Mutating a nanobody against a TonB C-terminal domain protein

The target was a TonB C-terminal domain-containing protein from Bacteriovoracales, possibly represented here by a single domain. Its binding site joined a helical surface to neighbouring strands.

Target sequence: MKVLALLLLVSCSTFEKRDQARDLQSQMLRALNEKSPEFANCAKEHNLFKELGNDRVRVVLDLDINSKGQVEKFKIDNQQYPRKFVDCMFSVADLIIFPKLEKDQVVELTQPFIFSK

Starting nanobody sequence: DVQLVESGGGLVQPGGSLRLSCAASGRTSSLKLYGWFRQAPGKEREFVVAISWRGTTNDAVSLEGRFTISRDNAKNTVYLQINSLRPEDTAVYYCASSLLYLRGSDSNEEDYLYWGQGTLVTVSS

Here is the predicted structure of the unmutated complex.
């Protein structure tokens, strides 16, 4: 019992740390992905496919998220996108409520999205 | 789960160069931060250099830019290039990674969730 309790305590601490990080990562990605319909509408409303000449466009979102769960910085990278599309994407991202952090730290969140006609 | 395996350690002469590799396997798409640490005999483990998934790098100022990190996403491998090797660079070098990149904490080993077994670099006197 004492040896088993000690091993469980060590194992729980290790699993708990990794599980907490996984949970936070999953919560952040879920919050972002819940806006997928709105992001897709930005592509539709601002002719992303016509402007780029592609039926399928990969867009990488880079967000800096403060400890209060607010977006501090937003960037879309890799290509020249129509300004109205970028502004639309930012407006959607700015509405997201991310999980709060215990420490006053900034999380860098990078997520690719694939848009199809 | 994630596994990290370092390779490329060995015996080198002072002034030489060495390239270490860290191959990641398992659920690697969730990894957002890689770091290299080292532990010299009788010393505490210390931060060397880190790279985020976004490509942002941070290196220990005391190492004078002799250590460069790079990443090959196709191979799920991170590299440490060590130039102008000195006897004090003799250490076990560890690759580490995390699921989150928290700005300003990439030098803190307690924020790294996965660690390799280490690879020994010996610089002859």
């Amino acid at each position: 019992m004492k040896v088993l309790a000690l091993l469980l305590l060590v194992s729980c601490s290790t699993f708990e740390k990794r599980d907490q990080a996984r949970d936070l990562q999953s919560q952040m990605l879920r919050a972002l992905n819940e806006k997928s319909p709105e992001f897709a509408n930005c592509a539709k409303e601002h002719n992303l496919f016509k402007e780029l000449g592609n039926d399928r466009v990969r867009v990488v979102l880079d967000l800096d998220i403060n400890s209060k769960g607010q977006v501090e910085k937003f960037k879309i990278d890799n290509q020249q996108y129509p300004r109205k599309f970028v502004d639309c994407m930012f407006s959607v991202a700015d509405l997201i409520i991310f999980p709060k952090l215990e420490k006053d730290q900034v999380v860098e969140l990078t997520q690719p999205f694939i848009f199809s006609k | 789960d994630v596994q990290l395996v370092e390779s490329g350690g060995g015996l080198v002469q002072p002034g030489g160069s060495l390239r270490l590799s860290c191959a990641a396997s398992g659920r690697t798409s969730s990894l957002k931060l890689y770091g290299w640490f080292r532990q010299a005999p009788g010393k505490e483990r210390e931060f060397v250099v880190a790279i985020s998934w976004r490509g942002t790098t941070n290196d220990a100022v005391s190492l004078e830019g002799r250590f460069t990190i790079s990443r090959d996403n196709a191979k799920n491998t991170v590299y440490l290039q060590i130039n102008s090797l000195r006897p004090e660079d003799t250490a076990v070098y560890y690759c580490a990674s995390s699921l989150l990149y928290l700005r300003g904490s990439d030098s803190n080993e307690e924020d790294y969730l996965y660690w390799g077994q280490g690879t020994l670099v010996t610089v002859s006197s």

Residues were numbered sequentially along each chain, without an antibody numbering scheme. The target's helical surface ran from basic K17, R18 and R22 through polar Q25 to hydrophobic M28 and L29. Its strands carried nonpolar V107 and L109 and an acidic patch of D62, D64 and E108.

In the starting nanobody, CDR3 spanned both regions: L99, L100 and L113 lay against the helix, while Y101 and R103 formed backbone hydrogen bonds with target E108 and V106. From CDR2, W53 rested on target T110 and R54 paired with the acidic patch. Every structure and binding outcome described here came from computation, not experiment.

The first trial, Y101R in CDR3, gave a large predicted gain over the starting design. Arginine kept the tyrosine's backbone hydrogen bond and packing with target E108 and added a salt bridge to it, a plausible benefit beside an acidic patch. The nanobody also shifted, bringing its L100 against target M28 and V107 while its D1 lost salt bridges to the helix. This mutant became the parent, the best design so far and the basis for further mutations.

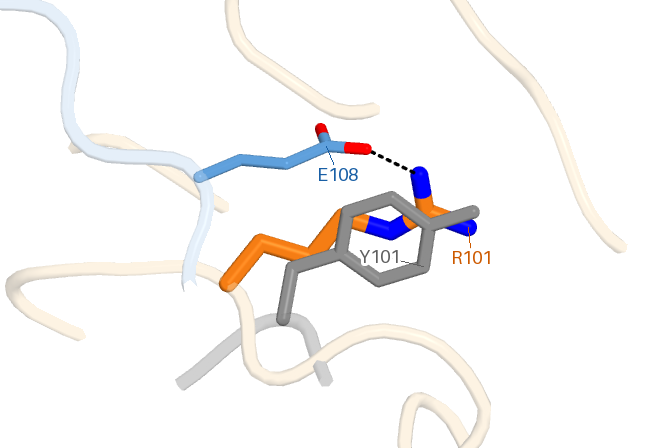
Y101R is shown beside target E108, with the old side chain gray, the new one orange and the target blue. Only one of the repeated predictions is pictured each time, with dashes for its possible hydrogen bonds; only those that persist from model to model count as bonds in the text.

In CDR2, S52R was predicted to diminish binding greatly relative to the parent. Serine had only grazed target E108, whereas arginine formed a salt bridge with it. However, binder R54 lost its bonds to target D62 and the L63 backbone, suggesting that the added charge disrupted an existing network.

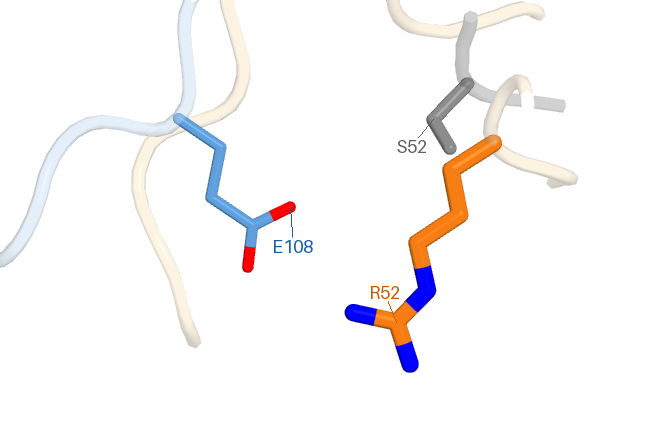
S52R is shown with target E108.

The CDR3 mutation L100Y produced a large predicted loss. Leucine had nestled against target Q25, M28 and V107, where a bulkier, more polar ring may not have fitted. The mutant could not be placed reliably on the target, so its contacts were unknown.

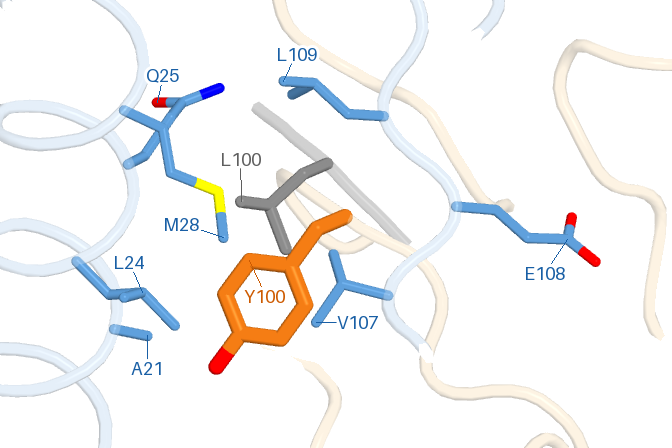
L100Y appears among target A21, L24, Q25, M28, V107, E108 and L109.

With L113F, near the end of CDR3, predicted binding was much weaker. Leucine had touched target R22 and Q25, but phenylalanine lay against K17, R18 and A21 in a shifted complex. Binder L100 lost target M28 and V107, perhaps the price of accommodating the ring.

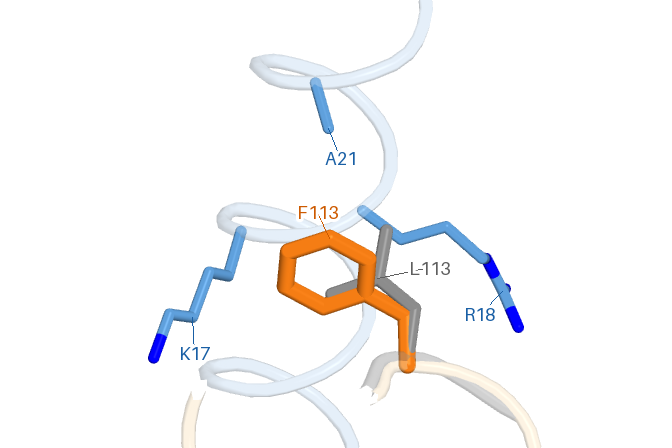
L113F is shown near target K17, R18 and A21, with the old binder overlaid on the new pose.

The predicted effect of R101N was strongly negative. Asparagine preserved the backbone pairing with target E108 but replaced the salt bridge with a hydrogen bond, and binder L100 again left M28 and V107. Since neutral tyrosine and asparagine both fared much worse than arginine, positive charge probably mattered here.

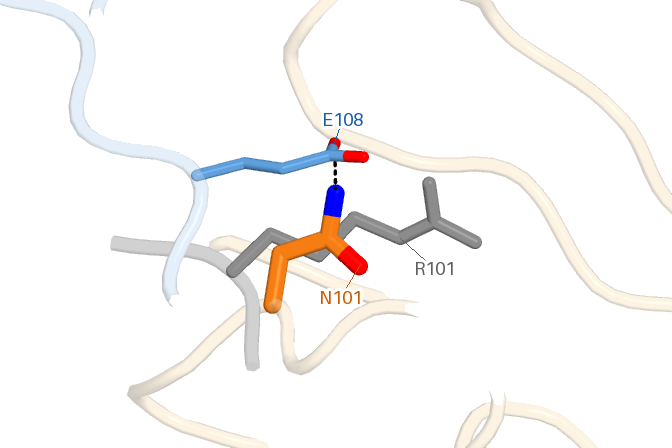
R101N is drawn beside target E108.

Next along CDR3, L102S gave a predicted loss. Leucine had only brushed target Q105, V106 and V107, and serine gained a hydrogen bond to Q105. That bond apparently did not compensate for a shift that separated binder L100 from target M28 and V107.

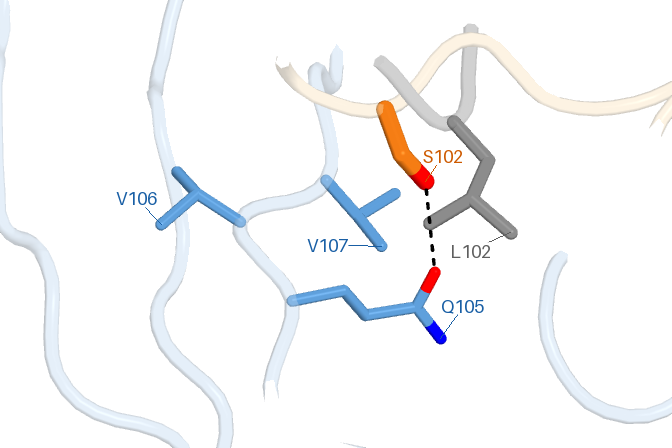
L102S appears with target Q105, V106 and V107.

L100G was predicted to diminish binding sharply. Glycine removed the side chain that had contacted target Q25, M28 and V107, and no dependable model of the complex emerged. Together with L100Y, this suggested a need for a nonpolar side chain of about leucine's size.

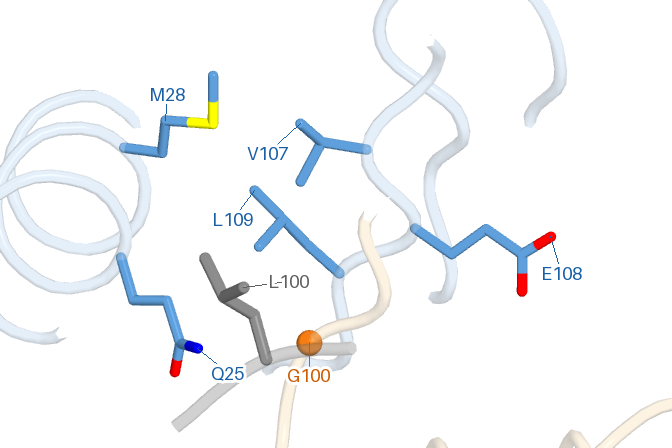
L100G is shown with target Q25, M28, V107, E108 and L109.

The L102G trial returned a large predicted loss. Glycine remained in faint contact with target V106 and V107, but the nanobody moved, losing L100's hold on M28 and V107 and bringing its R27 near the similarly charged target R22. Added flexibility may have unsettled CDR3.

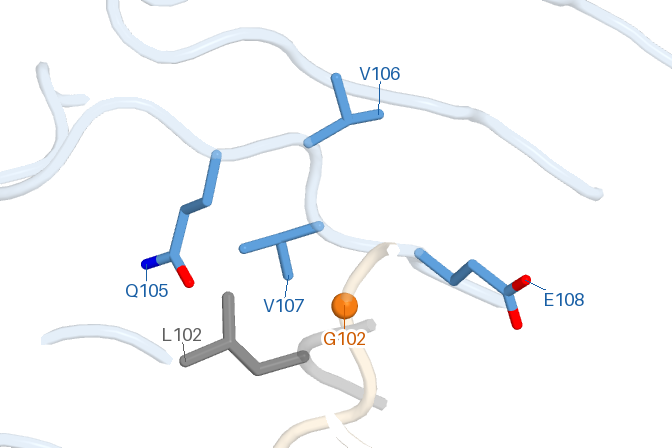
L102G is drawn near target Q105, V106, V107 and E108.

For E110G, also in CDR3, the predicted effect was strongly negative. Glutamate had rested against target K17, at the basic end of the site, whereas glycine made no consistent contact. The complex shifted and binder L100 and R103 both lost packing, so the cost probably extended across the loop.

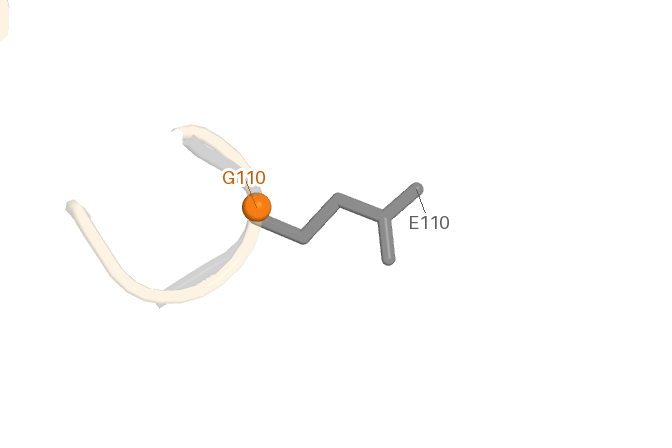
E110G is shown with the old binder overlaid on the new pose and no target residue near enough to draw.

Predicted binding was much weaker with L102H. Histidine engaged the target more closely than leucine had, hydrogen bonding to Q105 and pressing against Q105 and V107. Yet binder L100 lost M28 and V107 as the nanobody shifted, apparently outweighing the local additions.

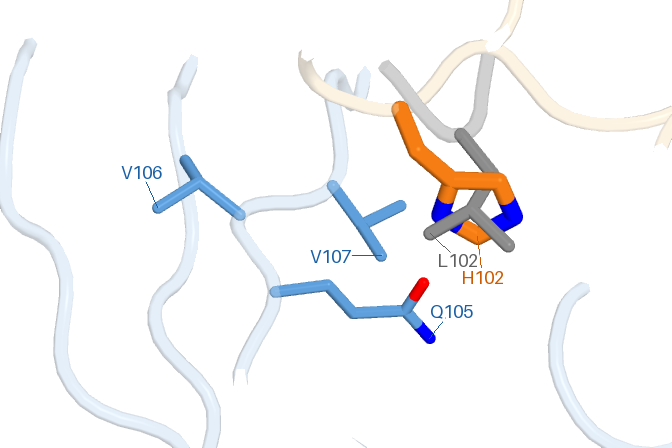
L102H appears beside target Q105, V106 and V107.

In CDR1, S29F was predicted to boost binding. Serine had lightly touched target P112, and phenylalanine had no stable target partner, so the contacts did not explain the result. The design carrying Y101R and S29F became the parent.

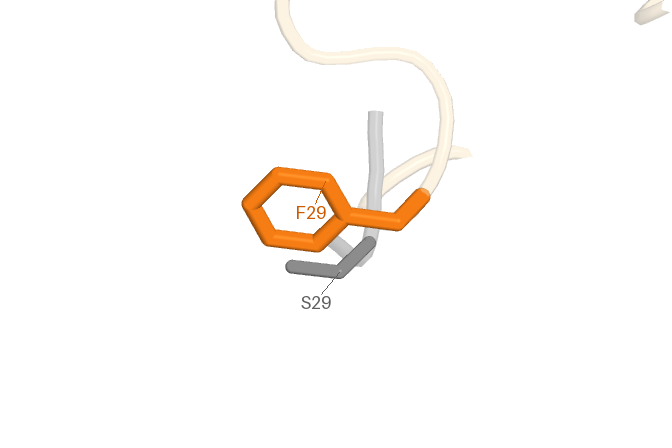
S29F is shown with no target residue near enough to draw.

Against this parent, L113S brought a large predicted loss. Leucine's packing along target A21, R22 and Q25 gave way to a backbone hydrogen bond to R18, and binder L100 traded M28 and V107 for L24. With serine and phenylalanine both disfavored, position 113 seemed to depend on leucine's size and shape.

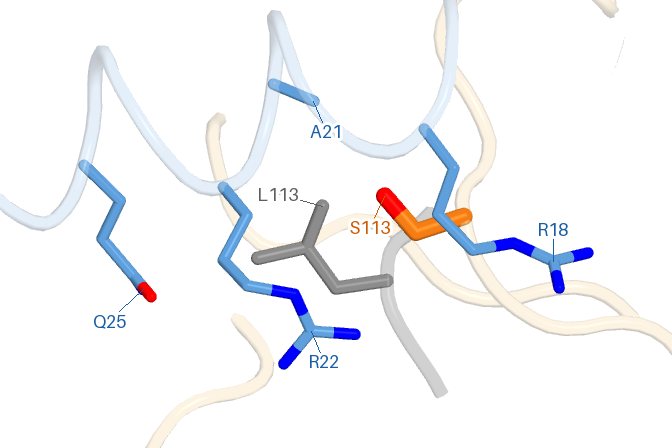
L113S is drawn with target R18, A21, R22 and Q25.

The CDR2 mutation W53H had a strongly negative predicted effect. Histidine still lay on target T110, but the nanobody shifted, its K32 leaving T110 and its L99 leaving Q25 and L29. Tryptophan's broader, more hydrophobic ring may have steadied the parent's orientation.

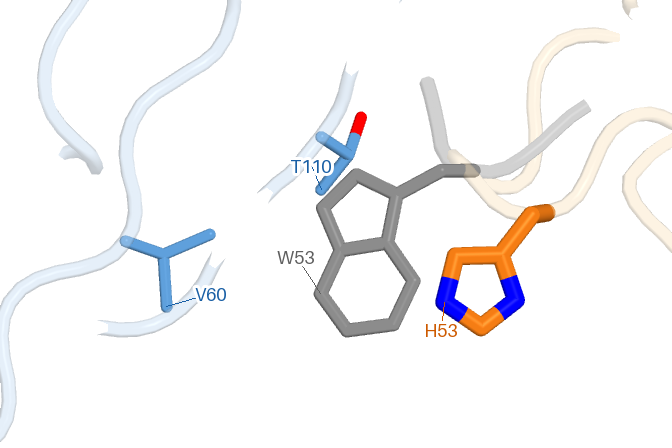
W53H appears with target V60 and T110.

L102F made predicted binding weaker. Phenylalanine sat more firmly on target Q105 and V107 than leucine had, but in the shifted complex binder R54 lost its bonds to D64 and the L63 backbone. Smaller and larger replacements at position 102 had all moved the nanobody, suggesting that leucine helped position the loop despite making little contact.

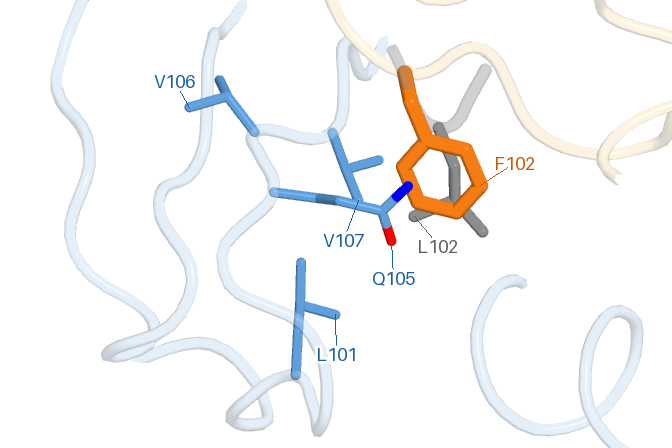
L102F is shown near target L101, Q105, V106 and V107.

A large predicted loss followed W53R. Arginine gave up tryptophan's contact with target T110 and found no lasting partner, despite the nearby acidic patch. Binder L99 and L100 also lost target L29 and M28, respectively. As with histidine, the result pointed to a preference for a large aromatic surface.

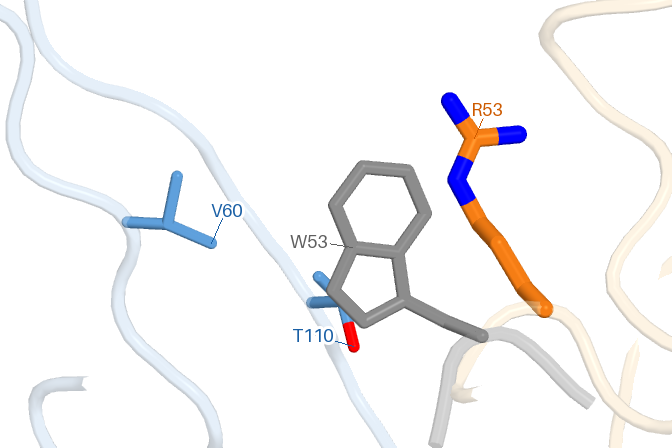
W53R is drawn beside target V60 and T110.

The CDR1 mutation K32Y yielded a predicted gain. Lysine had leaned on target T110, whereas tyrosine lay along E108, L109 and T110 and hydrogen bonded to E108. Its ring and hydroxyl plausibly suited this partly polar strand. Binder F29 also reached target P112, and W53 gained V60 and D62, although binder S105 lost a hydrogen bond to target Q105. The mutation was kept.

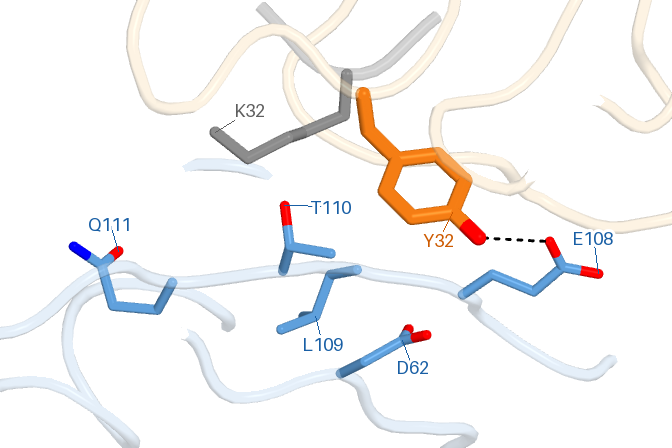
K32Y appears with target D62, E108, L109, T110 and Q111.

The best design overall combined S29F, K32Y and Y101R. Its predicted binding was much stronger than that of the starting nanobody, and its interface was modelled with confidence.

Final nanobody sequence: DVQLVESGGGLVQPGGSLRLSCAASGRTFSLYLYGWFRQAPGKEREFVVAISWRGTTNDAVSLEGRFTISRDNAKNTVYLQINSLRPEDTAVYYCASSLLRLRGSDSNEEDYLYWGQGTLVTVSS

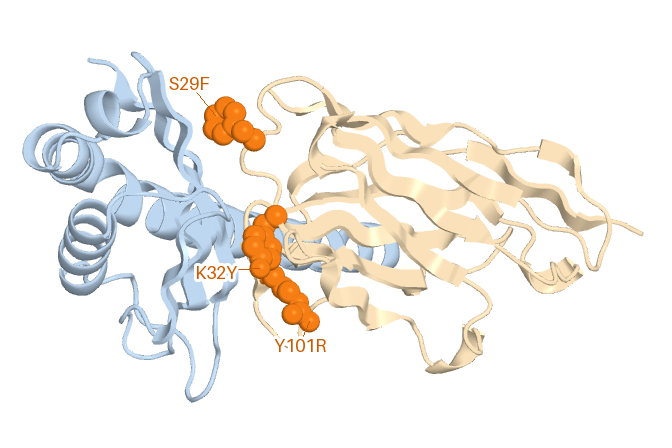
The final complex is shown with the target pale blue, the nanobody pale orange and the mutated side chains as orange spheres.

Against this target, the predictions favored a binder that held the helix and strands together. On the acidic patch, they favored arginines at binder positions 54, 101 and 103, with the latter two also pairing their backbones with the target strand, although only position 101 was tested directly. Beside these, they favored aromatic side chains: F29 on target P112, Y32 along E108 to T110, and W53 over V60, D62 and T110.

On the helical side, binder L99, L100 and L113 supplied the packing, and E110 lay against target K17. Leucine was preferred over every replacement tried at positions 100, 102 and 113, and predicted losses repeatedly coincided with L100 leaving target M28 and V107. The predictions disfavored glycine at the CDR3 positions tested, extra arginines at 52 or 53, and mutations that gained a local contact while displacing established ones elsewhere.